Nanobody design against UDP-3-O-(3-hydroxymyristoyl)glucosamine N-acyltransferase

The target was UDP-3-O-(3-hydroxymyristoyl)glucosamine N-acyltransferase from a candidate division WOR-3 bacterium.

Target sequence: MGQGTKIDCLVHIGHNVKIGKNCIIIAQVGIGGSCKIGNSVILAGQVGVKDHIEIGDNSIVYAKSALFKSIPPNAKYSGIPARPHYEVLRVYSKIWHNAKQ

Starting nanobody, numbered sequentially along the chain: QVQLVESGGGVVQPGRSLRLSCAASGSDVDILVIGWYRQAPGKQRELVASINLILEEINYADSVKGRFTISRDNSKNTMYLQMNSLKPEDTAVYYCYAYAIRPDLYRGLQPVDYWGQGTQVTVSS

Modelled complex:
């Protein structure tokens, strides 16, 4: 676990997980075994991370998302399954457009 | 947070034109829809025109199609409503509106509505 990394309450960290510097890991995040978390990563509350994946530096996974694949540095991901955030916004726009009165 | 400031309202005669402007400022949200609503006295607030920024779709109320045009200037974070061929029925308070998603570290993606203060448009002979 790298310098400056902060971990909130009720976080589960699997075996052989490596976490870089200056990460922020919010409450109730679960990290599967053998994951590699880069530097300056934000895992927001209640995020689930599948085992054996890598999260690139400076990436953000938004609250209540489930990450099933490795993600590149400087990425923003959200959803279940987690996808690039802009793709999620496209889906929300389509659903919300149809529901808006 | 986002702030919306309208301008351009006024009193005009039927058949004339007005252009409303809405300046937007703020950060930390992803804006999905922008648009204009109006509310006449004693009536419910109604959609006039909108732009879905993600789907790149423009929608107009049937009552204003062909007369009003919504547009925006990305370089100035400003939205416009060109109102031509104004009718007494267009008299209302016009509100700039934005629908956005605000990420929250604990609660997820929070939908948020933002409203301007409103600008009065009065069309009378």
């Amino acid at each position: 676990m790298g310098q400056g990394t902060k971990i909130d309450c009720l976080v589960h960290i699997g075996h052989n997980v490596k976490i870089g510097k200056n990460c922020i890991i919010i409450a109730q995040v679960g990290i599967g075994g053998s994951c590699k978390i880069g530097n300056s990563v934000i895992l927001a509350g209640q995020v689930g991370v599948k085992d054996h994946i890598e999260i690139g530096d400076n990436s953000i996974v938004y609250a209540k998302s489930a990450l099933f694949k490795s993600i590149p540095p400087n990425a923003k991901y959200s959803g279940i399954p987690a996808r690039p955030h802009y793709e999620v916004l496209r889906v929300y726009s389509k659903i919300w457009h149809n529901a808006k009165q | 947070q986002v702030q919306l400031v309208e301008s351009g309202g006024g009193v005009v005669q039927p058949g004339r034109s007005l252009r409303l402007s809405c300046a937007a400022s703020g950060s930390d949200v992803d804006i999905l829809v922008i648009g204009w609503y109006r509310q006449a006295p004693g009536k419910q607030r109604e959609l006039v025109a909108s732009i879905n920024l993600i789907l790149e779709e423009i929608n107009y109320a049937d009552s204003v199609k062909g007369r009003f045009t919504i547009s925006r200037d990305n370089s100035k974070n400003t939205m416009y409503l060109q109102m031509n061929s104004l009718k007494p029925e267009d008299t209302a308070v016009y509100y700039c509106y934005a629908y956005a998603i605000r990420p929250d570290l604990y609660r997820g993606l929070q939908p948020v509505d933002y409203w301007g203060q409103g600008t009065q448009v009065t069309v009378s002979s």

All structures and binding effects here are computed estimates that await experimental testing.

The first mutant was I34L/L109E. The binder's Ile34, in CDR1, had no stable contact, while Leu109, in CDR3, lay against target Tyr62, His85 and Tyr92. With these mutations, engagement of the target was predicted to be impaired. No reliable pose emerged, possibly because a charged glutamate suited that aromatic pocket poorly.

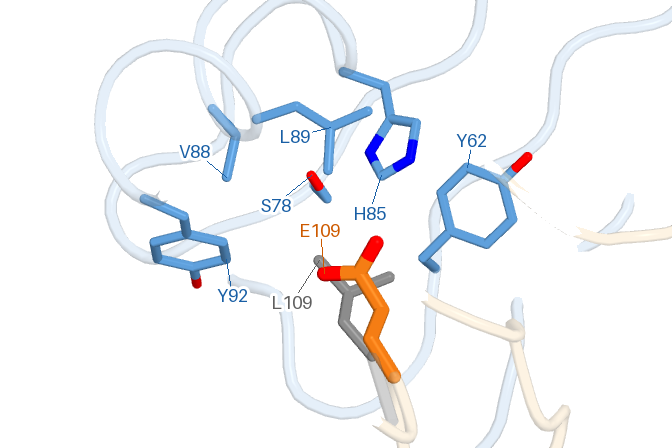
L109E beside target Tyr62, His85 and Tyr92, with the old side chain in gray, the new one in orange and target residues in blue. In every panel, a dashed line is a polar contact in that particular model; the text follows the consensus of the predictions, so the two can differ.

I101T/L109R changed the same leucine along with Ile101 in CDR3, which touched target Leu89. The modelled interaction was disfavoured, and again the binder could not be placed with confidence. Both mutations traded a hydrophobic contact residue for a polar one, so either could have been responsible.

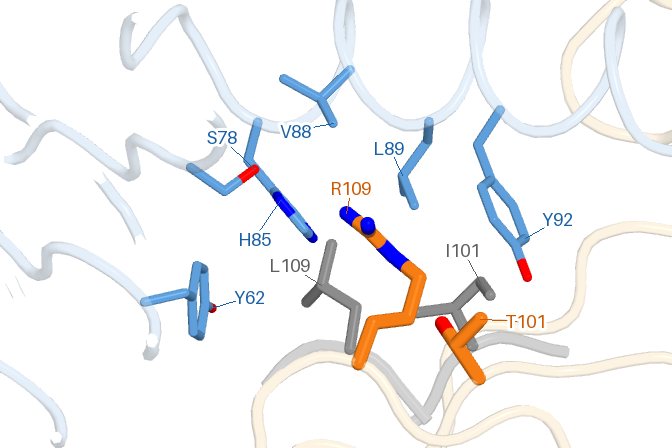
L109R and I101T near target Tyr62, His85, Leu89 and Tyr92.

D30E lengthened a CDR1 aspartate that hydrogen-bonded to target His85 and rested on Leu89. Predicted affinity was greatly improved, and this became the running best. Glu30 kept the same partners, but binder Val33 and Tyr97 now packed against target Trp96, and Tyr97 moved its hydrogen bond there from Lys100. Binder Leu105 lost contact with target Ile26. The extra methylene may have let the binder settle differently along the target helix without giving up His85.

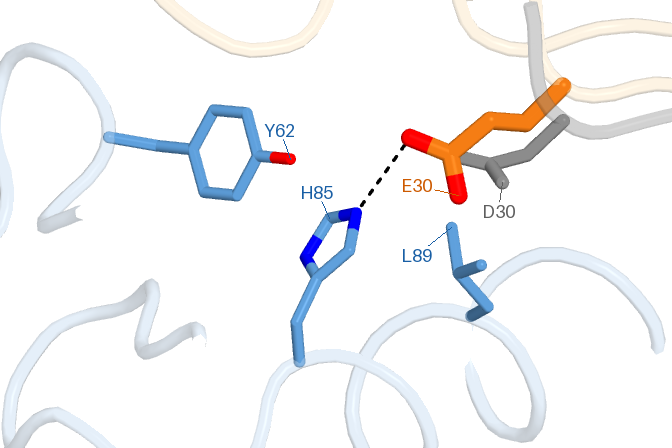
D30E with target Tyr62, His85 and Leu89.

In S50N/Y106I, the binder's Ser50, in CDR2, had only grazed target Trp96, while Tyr106, in CDR3, had hydrogen-bonded to target Asp8 and covered Ile26 and Ala27. The mutant was predicted to perform worse than the running best. Asn50 and Ile106 made only glancing contacts, and binder Val33 and Tyr97 left Trp96. A short, branched isoleucine probably filled the space beside the target loops poorly.

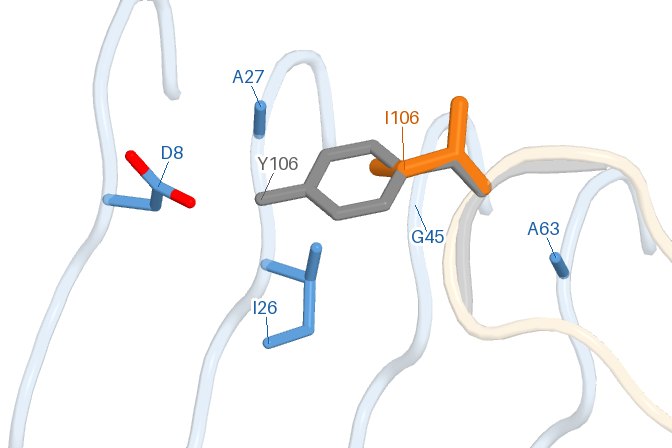
Y106I with target Asp8, Ile26, Ala27 and Gly45.

V33M/L109I altered the binder's Val33, on target Trp96, and Leu109, in the aromatic pocket. Computed binding was much weaker, with no dependable pose. Both replacements were hydrophobic, which suggested that shape also mattered in at least one of these positions.

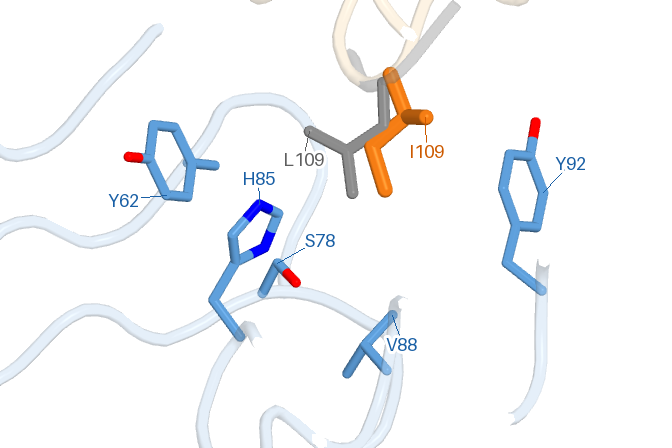
L109I among target Tyr62, His85 and Tyr92.

Y106H/L109R replaced the tyrosine that reached target Asp8, Ile26 and Ala27, together with the pocket leucine. Engagement was expected to be severely impaired. The models gave no trustworthy placement, as with the earlier arginine at 109, so the histidine's own effect remained unknown.

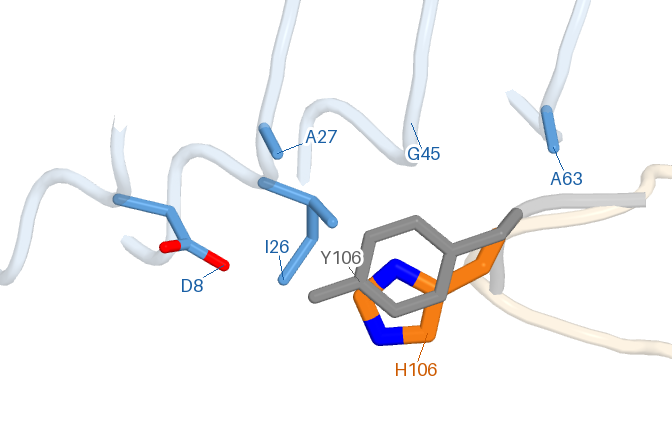
Y106H near target Asp8, Ile26 and Ala27.

Y97G/L105F involved CDR3 residues at different ends of the interface: Tyr97 packed against and hydrogen-bonded to target Trp96, and Leu105 made a backbone hydrogen bond with target Gly45. Interaction was disfavoured in the prediction. Phe105 kept the backbone bond, but Gly97 made no lasting contact, and binder Val33 and Ile101 lost target Trp96 and Leu89, respectively. Removing the tyrosine ring was the likelier cause.

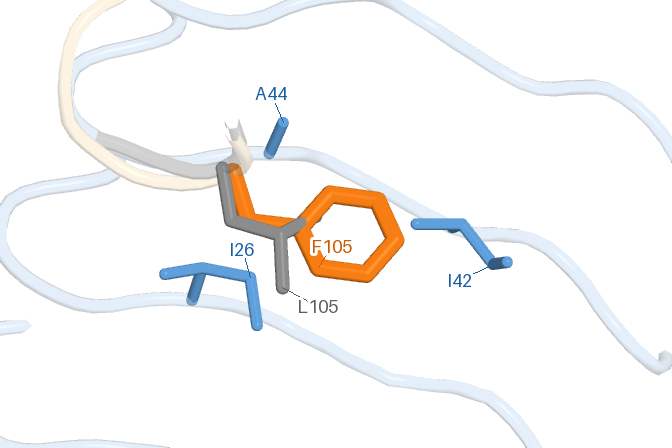
L105F beside target Ile26, Ile42 and Ala44.

Y99E/L105S changed Leu105 again, along with Tyr99, another CDR3 residue lying on target Trp96. Predicted affinity was badly compromised. Ser105 retained the backbone bond to target Gly45, whereas Glu99 found no steady partner, and binder Leu32 and Val33 lost packing along the helix. A carboxylate was probably a poor substitute for a ring against tryptophan.

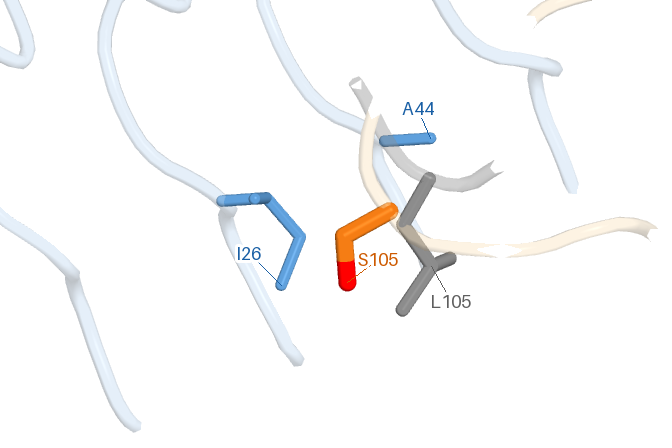
L105S beside target Ile26 and Ala44.

E30S/Y99F shortened the glutamate bonded to target His85 and removed the hydroxyl from the tyrosine on Trp96. The mutant performed far worse than the running best in the models. Ser30 still touched target Leu89 but lost the hydrogen bond. Phe99 packed on target Trp96 and Lys100, yet binder Val33 and Tyr97 came away from Trp96. Shortening residue 30 may have undone the seating gained with D30E, though the lost hydroxyl could also have contributed.

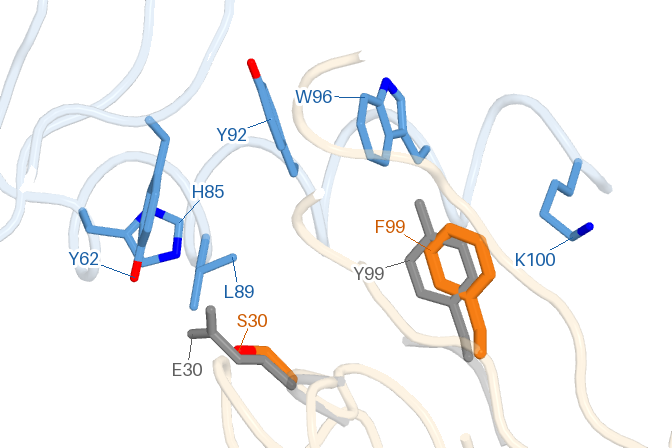
Y99F and E30S with target His85, Leu89, Trp96 and Lys100.

Y97G/I101L removed the Tyr97 side chain from target Trp96 and changed Ile101, which lay on target Leu89 and Tyr92. Much weaker binding was computed. Gly97 again had no stable contact, Leu101 exchanged Leu89 for Trp96, and binder Leu32 and Val33 lost helix contacts. The moved branch point may have added to the cost of the missing tyrosine.

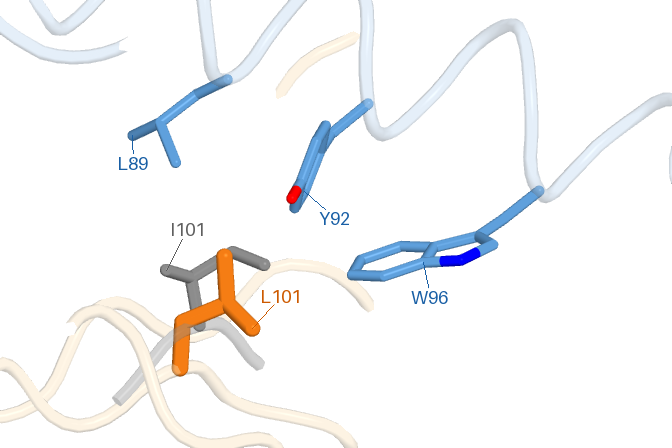
I101L with target Leu89, Tyr92 and Trp96.

I54F/G108F put phenylalanines at Ile54 in CDR2, which touched target Arg90 and Ser93, and Gly108 in CDR3, which just brushed target Ala63. Predicted engagement was strongly impaired. Yet Phe54 packed against target Tyr86, Leu89 and Arg90, with a backbone hydrogen bond to Arg90, and Phe108 reached target Lys64. These contacts did not explain the result, although replacing glycine might have strained CDR3.

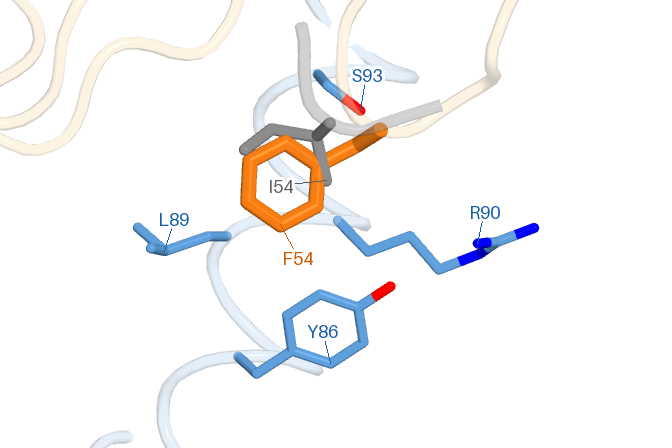
I54F with target Tyr86, Leu89, Arg90 and Ser93.

Y106M/R107T changed the tyrosine on target Asp8, Ile26 and Ala27, and the neighbouring arginine, which lightly touched target Ala63 and Lys64. The modelled interaction was favoured, and both mutations joined the running best. Met106 gave up the Asp8 bond but packed against target Ile26, Ala27, Gly45 and Gln46, and its backbone hydrogen-bonded to Gln46. Thr107 stayed peripheral. Flexible methionine may have followed the loop surface more closely, or removing a positive charge near Lys64 may have helped; neither mutation was tested alone.

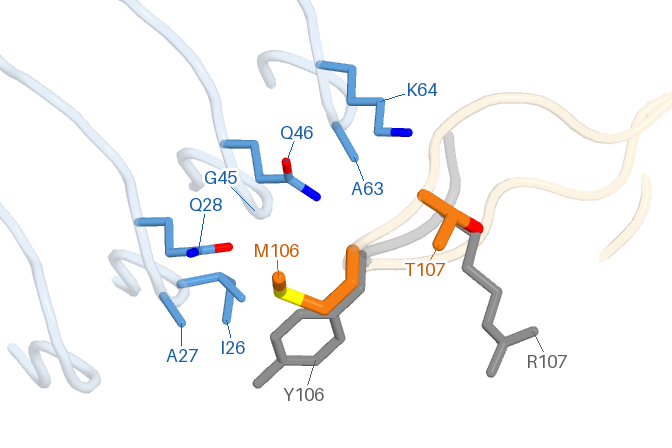
Y106M and R107T with target Ile26, Ala27, Gly45, Gln46, Ala63 and Lys64.

L32N replaced a CDR1 leucine that sat against target Leu89, Tyr92 and Ser93. Predicted affinity fell sharply. Asn32 kept only a faint contact with Leu89, and binder Val33 and Tyr97 lost target Trp96. As a single mutation, this was good evidence that the mostly nonpolar helix face suited a hydrophobic side chain here.

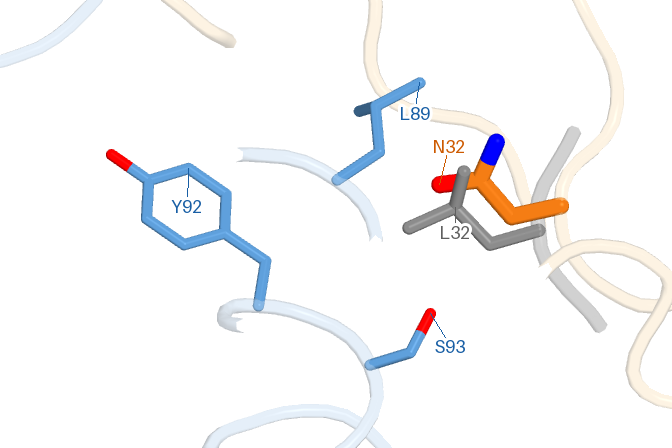
L32N with target Leu89, Tyr92 and Ser93.

V33Y/Y99W enlarged binder residues that both rested on target Trp96. The mutant was predicted to fall behind the running best. Tyr33 moved to target His97, and Trp99 spread over Tyr92, Trp96 and His97, while binder Tyr97 lost Trp96 and Leu32 lost Tyr92. The larger rings seemed to crowd out their neighbours.

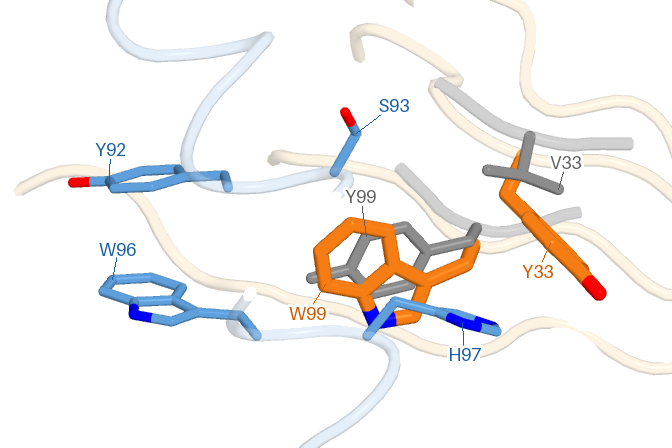
Y99W and V33Y with target Tyr92, Ser93, Trp96 and His97.

L109F placed a ring where the binder's leucine met target Tyr62, His85 and Tyr92. Binding was computed to be far weaker. Phe109 kept those partners and added Ser78, but binder Leu32 lost target Leu89, Pro111 lost Tyr92, and Tyr97 lost its hydrogen bond to Trp96. The pocket probably accepted the ring only by displacing the rest of the binder, consistent with a close fit around leucine.

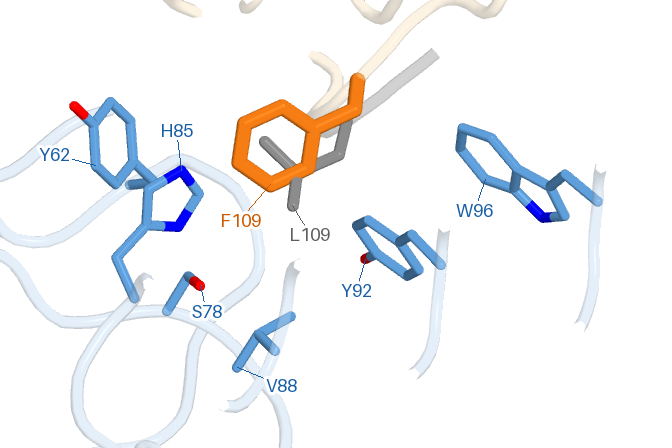
L109F with target Tyr62, Ser78, His85 and Tyr92.

N52D/I54L altered CDR2, where Asn52 skimmed target Ser93 and Ile54 lay on Arg90 and Ser93. Engagement was predicted to be enhanced, and the pair was carried into the running best. Asp52 hydrogen-bonded to target Ser93 and His97 and packed against His97. Leu54 covered target Leu89 and Arg90, while binder Leu55 picked up Ser93. The carboxylate plausibly suited this polar, basic stretch of helix, though its effect could not be separated from the leucine's.

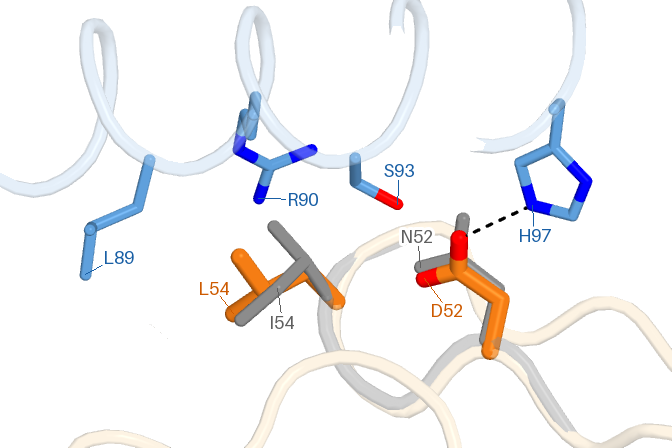
I54L and N52D with target Leu89, Arg90, Ser93 and His97.

Y97V/M106S shrank the tyrosine on target Trp96 and the methionine on target Ala27, Gly45 and Gln46. Interaction was strongly disfavoured in the models. Val97 had no persistent contact, and Ser106 only skimmed the loops, without the backbone bond to Gln46. Both side chains were probably too short to do the work of those they replaced.

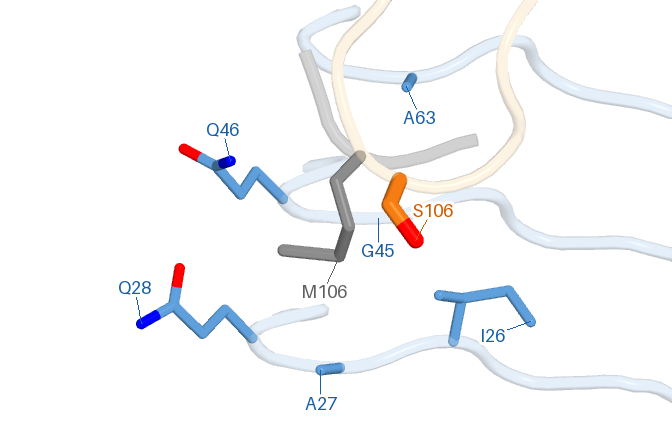
M106S with target Ile26, Ala27, Gly45 and Gln46.

L54Q/L55W replaced adjacent CDR2 leucines, the first on target Leu89 and Arg90, the second on Ser93 and Lys94. Predicted affinity was compromised. Gln54 made a backbone hydrogen bond to Arg90, Trp55 bonded to Ser93 and the Arg90 backbone, and binder Glu57 formed a salt bridge with Lys94. However, binder Val33 and Tyr97 both left target Trp96, which apparently outweighed the new polar contacts.

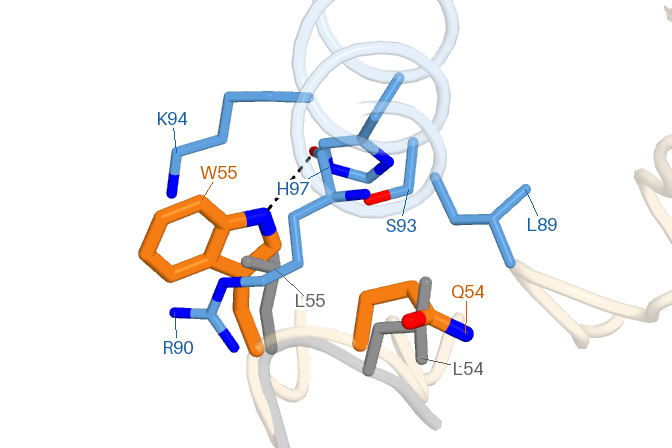
L55W and L54Q with target Leu89, Arg90, Ser93 and Lys94.

D113M removed a CDR3 aspartate that formed a salt bridge with target Lys100. The mutant was predicted to perform far worse than the running best. Met113 made no steady contact, binder Val33 slid from target Trp96 to His97, and Tyr97 lost its hydrogen bond to Trp96. The charge pair had probably held this end of the interface in register.

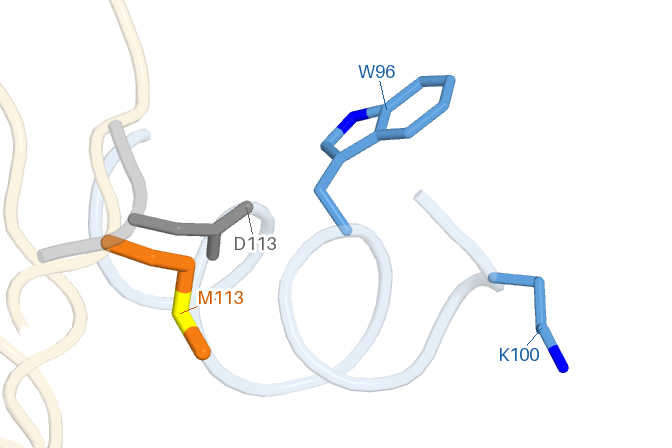
D113M near target Trp96 and Lys100.

The best design overall was D30E/N52D/I54L/Y106M/R107T, which was predicted to bind far better than the starting nanobody and had a confidently modelled interface.

Final sequence: QVQLVESGGGVVQPGRSLRLSCAASGSDVEILVIGWYRQAPGKQRELVASIDLLLEEINYADSVKGRFTISRDNSKNTMYLQMNSLKPEDTAVYYCYAYAIRPDLMTGLQPVDYWGQGTQVTVSS

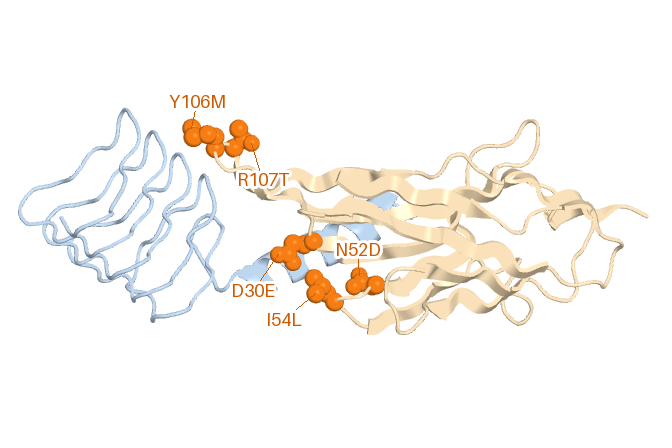
The final complex, with the target in pale blue, the binder in pale orange and the side chains that differ from the start as orange spheres.

The predictions favoured a binder that covered the target's helical face from His85 to Lys100 with closely fitting hydrophobic side chains. Binder Leu32 and Ile101 lay on target Leu89 and Tyr92, and Leu109 filled the pocket of Tyr62, His85 and Tyr92. A small valine at 33 and tyrosines at 97 and 99 surrounded target Trp96, and many weaker mutants lost part of this cluster.

Acidic residues were favoured around that core: aspartate at binder position 113 for target Lys100, aspartate at 52 for Ser93 and His97, alongside leucines at 54 and 55, and glutamate at 30. Glu30 packed on target Leu89 in the final model, although its His85 hydrogen bond was no longer evident. On the target loops, the models preferred flexible methionine at binder position 106, tested together with Thr107, while residue 105 kept its backbone bond to target Gly45 with each side chain tried.

The predictions argued against replacing the binder's Leu109, making position 32 polar, shortening 97 or 106, or removing the charge at 113. Mutants with larger rings at 33, 54, 55, 99 or 108 also fared worse, though these were only tested in pairs. Extra contacts were of little predicted value when they disturbed the fit around target Trp96.